# Side-chain substitutions in a nanobody against ribosomal protein uL23

The target was the bacterial large ribosomal subunit protein uL23.

Target sequence: MKKTVFEIIRRPIVTEKSNYLSSYHNQYVFEVDKRATKTAIREAIETIFDVKVDRVNTMLVPAKQSRNLRNRQMRTRSSAYKKAIVTLAEGERIPIFEGVE

Starting nanobody (numbered sequentially along the chain): EVQLVESGGGLVQPGGSLTLSCAASGSVSNIKDMAWYRQAPGKKRELVAGIYKGNFALYADSVKGRFTISRDNAKNSVYLQMNSLRAEDTAVYYCAVVLRRDPNKLHWGQGTLVTVSS

Here is the predicted structure of the unmutated complex.
Amino acid sequence: MKKTVFEIIRRPIVTEKSNYLSSYHNQYVFEVDKRATKTAIREAIETIFDVKVDRVNTMLVPAKQSRNLRNRQMRTRSSAYKKAIVTLAEGERIPIFEGVE
Amino acid sequence: EVQLVESGGGLVQPGGSLTLSCAASGSVSNIKDMAWYRQAPGKKRELVAGIYKGNFALYADSVKGRFTISRDNAKNSVYLQMNSLRAEDTAVYYCAVVLRRDPNKLHWGQGTLVTVSS
């Protein structure tokens, strides 16, 4: 299966922590396809947003589980996903994903 | 110089549909990316959807599958089709653009109110 650049970037992650990263470190956080390489993520971001990327860091965020041993049942799960932290070259920004105060 | 005018807001019942429009005028050749934001009472303004090169669209999780962003470059307009509306979608909706000459800044419209209530 071939993935286009538009299938690699799944969604922006916009939280208080990600707003800090974009404001002070020029870093933007995305959920990406689990199989995407750093090179594929770089190319996708550069193509979609017309920016130059300095660095891509990725991590697999594990599935979230909770367990109540007394109740023997009630579990809450979320699926594992791949997160990418994209650092843009100096002077580049993606303002749509920055926080609005 | 770009001016943005939103329209299409109003009162709608839960489960209903509404289409927002944002027309751009002025130096429209400078428009790079377009987006919709919303701000509910007592909350921060949040991204709803953005549309980028090649009509690539990204959505907030809360609206994915229910809302569709599109643009018509000939009319210099961006649209937000909102389906399966819920009470929590009640907000002022803002059009925003990124300009090629000032790519690090958002430019905002005046907003249009959407109220979802029975």

All structures and effects on binding described here came from computation rather than experiment.

## 1. Y52L and N104E

The first candidate changed two binder residues. Y52, in CDR2, lay against target I48, F49, I96 and F97, while N104, in CDR3, hydrogen-bonded to the target backbone at G91 and R93. Predicted binding was weaker than for the starting nanobody, which remained the working design. No reliable pose emerged, and neither substitution could be blamed individually.

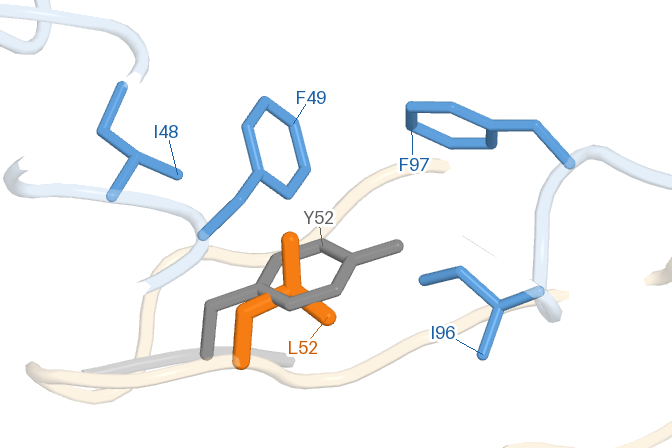
Y52L beside target I48, F49, I96 and F97, with the old side chain gray, the new one orange and target residues blue. Each close-up shows one of several predicted models, with close polar atoms joined by dashes; the text follows the consensus of the predictions, so the two can differ.

## 2. K32Y and N104Q

Binder K32, in CDR1, hydrogen-bonded to the backbone of target F49 and touched D50, while binder N104 engaged target G91 and R93. The pair was predicted to weaken binding and was dropped. Disrupted hydrogen bonds were a possible cause, but the complex was too uncertain to tell.

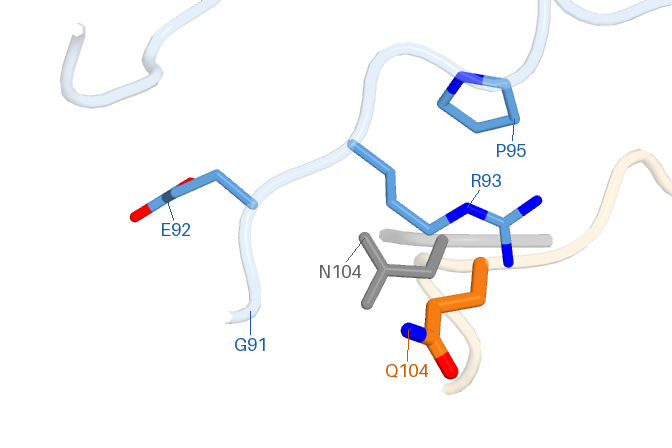
N104Q, overlaid on the earlier design's pose, with target G91, E92, R93 and P95.

## 3. L106S

L106, in CDR3, rested on target P95 and I96. Serine was predicted to be neutral, so leucine stayed. The serine hydrogen-bonded to the backbone of P95, which may have offset the lost hydrophobic packing.

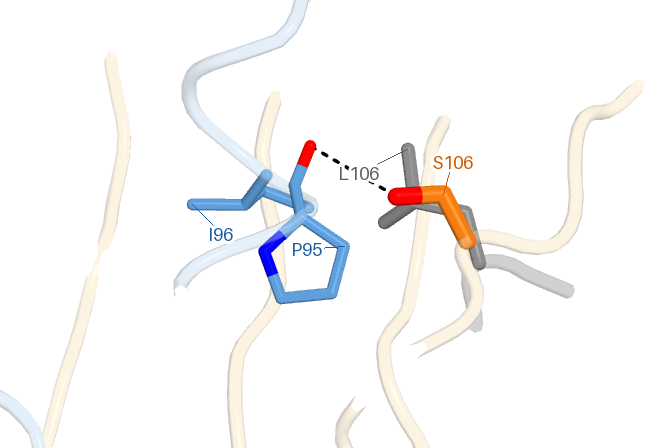
L106S with target P95 and I96.

## 4. G54Y

G54, in CDR2, had no consistent contact with the target. With tyrosine, predicted binding was much stronger, and this candidate became the working design.

The new ring met F6 on a target helix. Nearby, binder K53 gained packing against target I48 and D50, and binder L58 reached target I9. The tyrosine probably extended the hydrophobic interface while helping its neighbors settle.

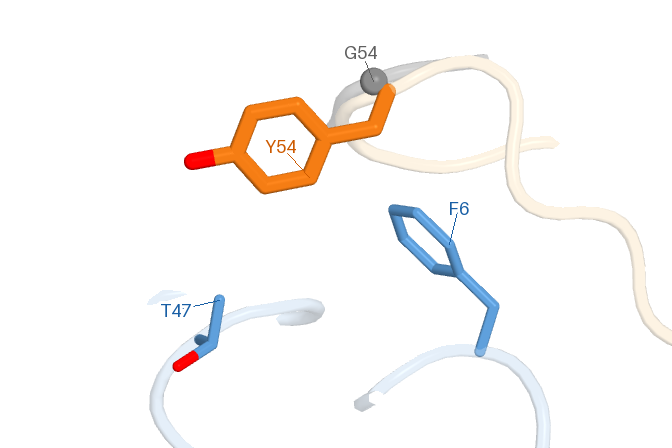
G54Y with target F6 and T47.

## 5. L58Y

L58, in CDR2, touched target I9, P12 and F97. Tyrosine was predicted to be strongly deleterious and was not kept. It reached target V14 instead of I9, and binder L47, K53 and D61 lost packing against target F97, D50 and R11, respectively. In this background, accommodating the larger ring seemed to disturb the surrounding interface.

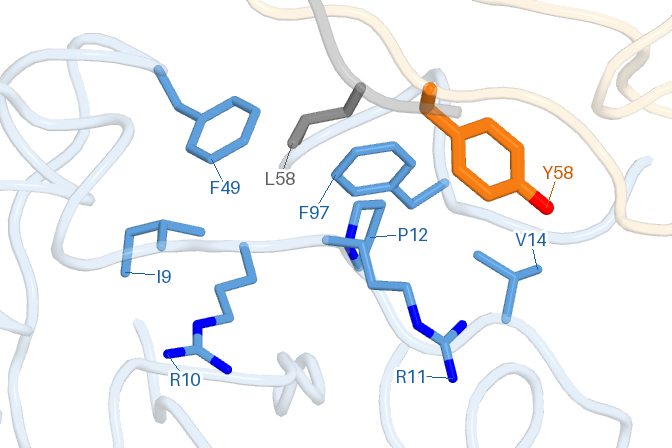
L58Y with target residues including I9, P12, V14 and F97.

## 6. K105N

K105, in CDR3, only grazed target P95. The substitution was predicted to weaken binding, so lysine stayed. Asparagine grazed P95 too, leaving no local explanation, although binder K53 and L58 lost packing against target D50 and I9.

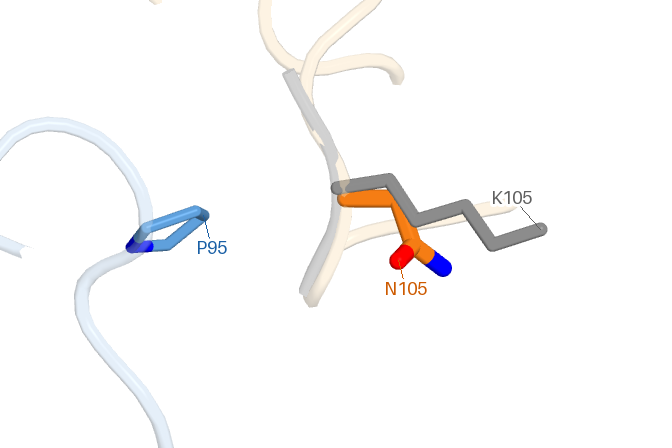
K105N with target P95.

## 7. P103F

P103, also in CDR3, made only glancing contact with target R93 and P95. Predicted binding was much weaker, and the candidate was discarded. Phenylalanine merely brushed target G91 and P95, while binder K53 and L58 lost the packing gained with G54Y. Because proline restricts the backbone, it may have supported the loop's shape.

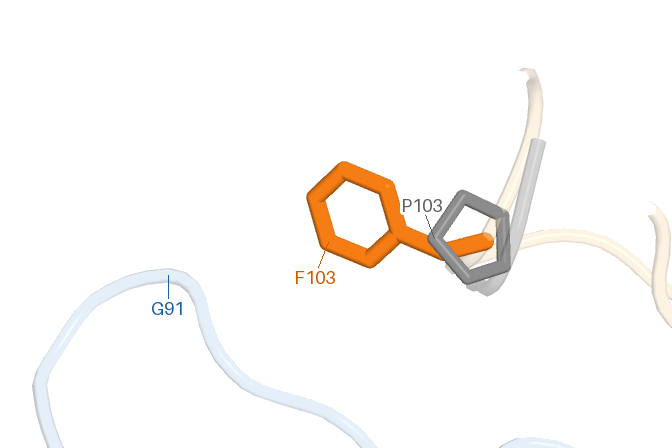
P103F with target G91.

## 8. K53S

K53, in CDR2, lay against target I48 and formed a salt bridge with D50. Serine was predicted to weaken binding greatly and was rejected. It made new hydrogen bonds to the backbone of I48, but these apparently could not replace the long side chain and its charge pairing.

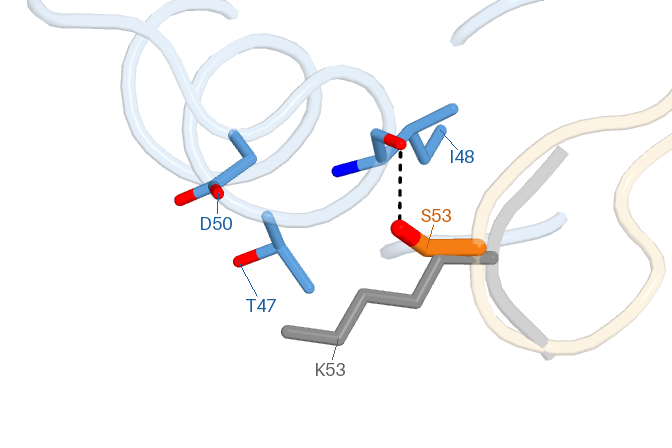
K53S with target T47, I48 and D50.

## 9. K53R and A57P

This candidate changed binder K53, the partner of target I48 and D50, along with A57, a CDR2 residue without a stable target contact. The pair was predicted to be beneficial, and both substitutions joined G54Y in the working design.

R53 kept the salt bridge, hydrogen-bonded to the backbone of target T47 and formed a main-chain hydrogen bond with I48. Binder P57 made no lasting contact but might have stiffened the loop. Either substitution, or both, could have produced the gain.

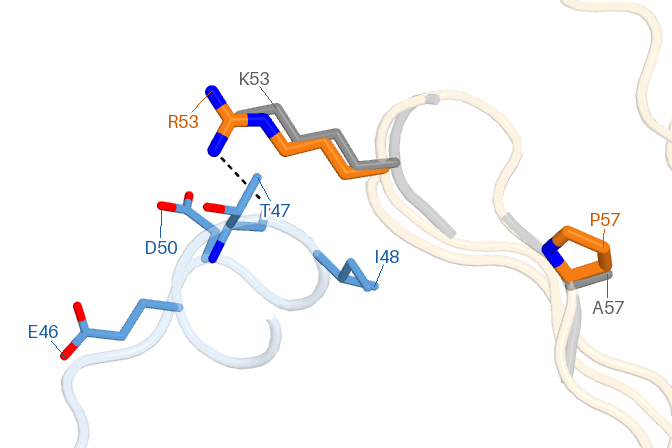
K53R and A57P with target E46, T47, I48 and D50.

## 10. R53A

Binder R53 now engaged target T47, I48 and D50. Trimming it to alanine gave weaker predicted binding, so arginine was retained. Alanine preserved the contacts with I48 but lost the salt bridge and the bond to T47, suggesting that those interactions contributed.

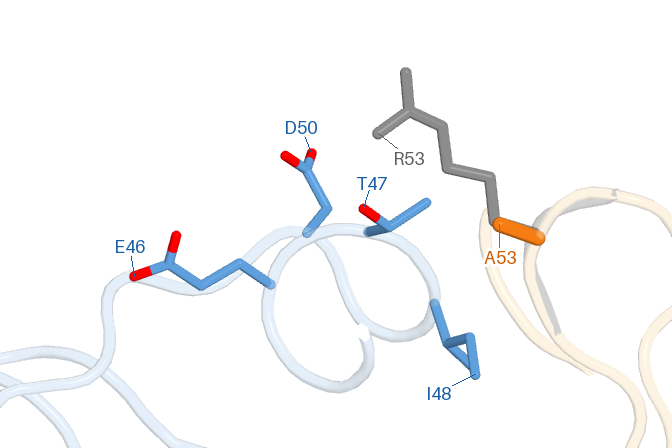
R53A with target E46, T47, I48 and D50.

## 11. Y52M and F56N

In CDR2, Y52 contacted target I48, F49, I96 and F97, and F56 contacted target F6 and I48. Replacing both was predicted to be highly deleterious, and neither substitution was kept.

M52 no longer reached F97, and N56 no longer reached I48. Binder A35 and L47 also lost contact with target I96. Removing both rings probably loosened the hydrophobic center of the interface, though their separate roles were unresolved.

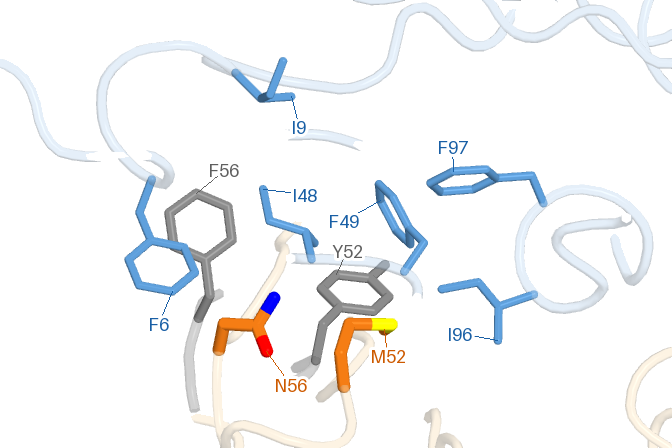
Y52M and F56N with target F6, I9, I48, F49, I96 and F97.

## 12. V98L

V98, in CDR3, sat against P95 and I96 in a target loop. Predicted binding was far weaker with leucine, so valine stayed. Leucine touched only P95, and binder N104 lost its hydrogen bond to target G91. Valine's compact, beta-branched shape seemed to matter more than hydrophobicity alone.

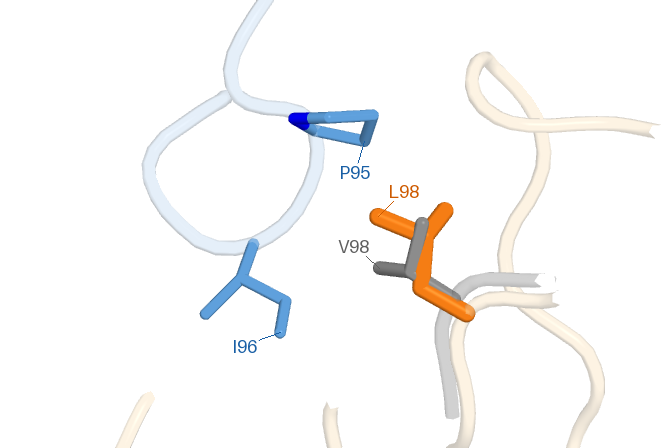
V98L with target P95 and I96.

## 13. F56W and V98M

Binder F56 rested on target F6 and I48, and binder V98 on target P95 and I96. Together the substitutions were predicted to weaken binding sharply, and they were set aside. The candidate could not be placed reliably on the target, so crowding by either larger side chain remained a guess.

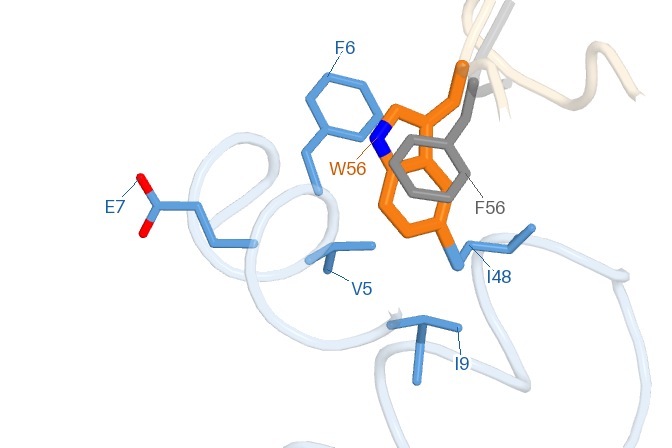
F56W with target V5, F6, E7, I9 and I48.

## 14. Y52F

Binder Y52 was surrounded by target I48, F49, I96 and F97. Phenylalanine was predicted to strengthen binding and entered the working design.

The ring kept the same partners, and binder L58 regained a contact with target F97 that had lapsed in candidate 9. Burying a hydroxyl without a hydrogen-bond partner is costly, so removing it probably suited this nonpolar patch.

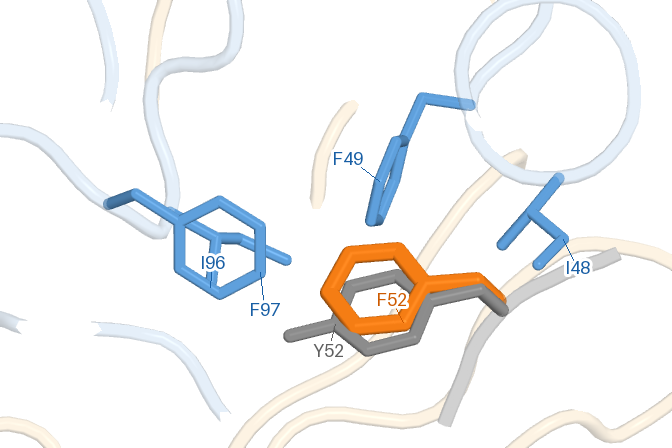
Y52F with target I48, F49, I96 and F97.

## 15. V98Y

Binder V98 still lay against target P95 and I96. Tyrosine was predicted to be deleterious and was not adopted. Like leucine, it lost contact with I96 and cost binder N104 its bond to target G91, again suggesting a poor fit for longer side chains.

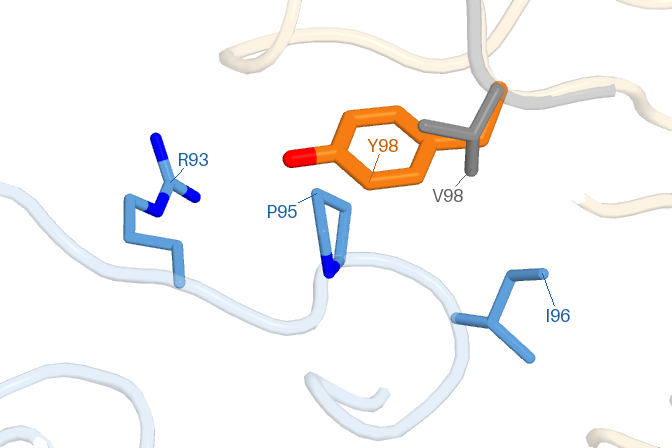
V98Y with target R93, P95 and I96.

## 16. R53Y

Binder R53 hydrogen-bonded to target T47 and I48 and paired with D50. This candidate had much weaker predicted binding, leaving the working design unchanged. Tyrosine retained only packing against I48, which apparently could not compensate for the lost salt bridge and hydrogen bonds.

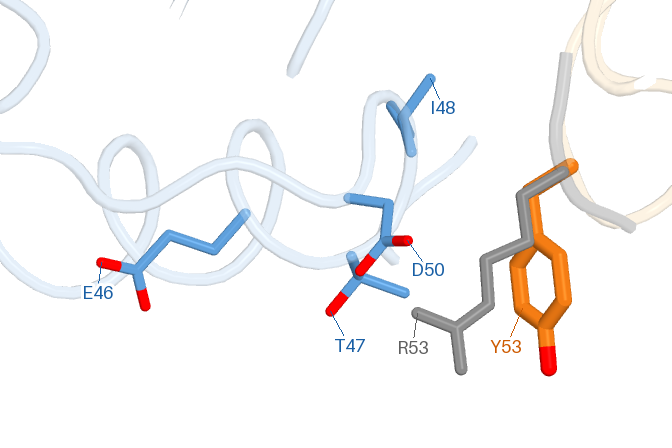
R53Y with target E46, T47, I48 and D50.

## 17. L58Y and Y59F

Binder L58 contacted target I9, P12, F49 and F97, while its neighbor Y59 skimmed target R11 and P12. The pair was predicted to be neutral and was not carried forward.

Y58 touched target P12, V14 and F97, and F59 had no persistent partner. Binder F56 picked up target I9, but binder F52 and Y54 lost target I48 and F6. L58Y had fared far worse alone, and either Y59F or the substitutions adopted since then might have made the difference.

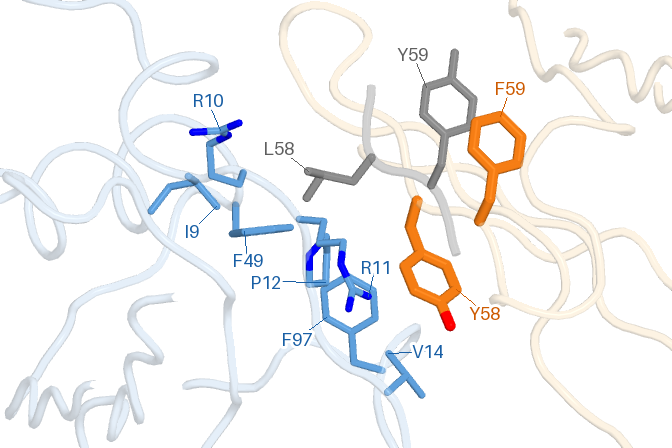
L58Y and Y59F with target residues including I9, R11, P12, V14, F49 and F97.

## The final design

The best design overall came from candidate 14 and carried Y52F, K53R, G54Y and A57P, all in CDR2. Its predicted binding was much stronger than that of the starting nanobody.

Final sequence: EVQLVESGGGLVQPGGSLTLSCAASGSVSNIKDMAWYRQAPGKKRELVAGIFRYNFPLYADSVKGRFTISRDNAKNSVYLQMNSLRAEDTAVYYCAVVLRRDPNKLHWGQGTLVTVSS

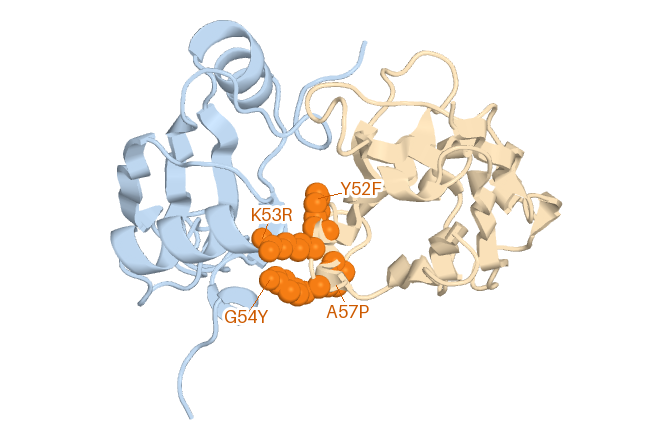
The final complex, with the target pale blue, the binder pale orange and side chains that differ from the start as orange spheres.

## What this target wanted from a binder

The predictions favored a hydrophobic CDR2 surface covering target F6, I9, P12, I48, F49, I96 and F97. On the binder, that meant a ring without a hydroxyl at 52 and a tyrosine at 54 reaching target F6, alongside F56 and L58. Position 53 did best with a long, positively charged side chain paired with target D50. Proline at 57 was tested only together with K53R.

In CDR3, the predictions favored compact V98 against target P95 and I96, and keeping P103 and K105 despite their marginal contacts. Binder position 106 accepted leucine or serine. Binder K32 and N104 supplied hydrogen bonds to the target backbone, as did framework Y37, while framework D61 paired with target R11. The framework positions were never varied.

The predictions argued against removing the charge at binder position 53, enlarging 98, or stripping the rings from 52 and 56 together. Tyrosine at 58 was at best part of a neutral pair.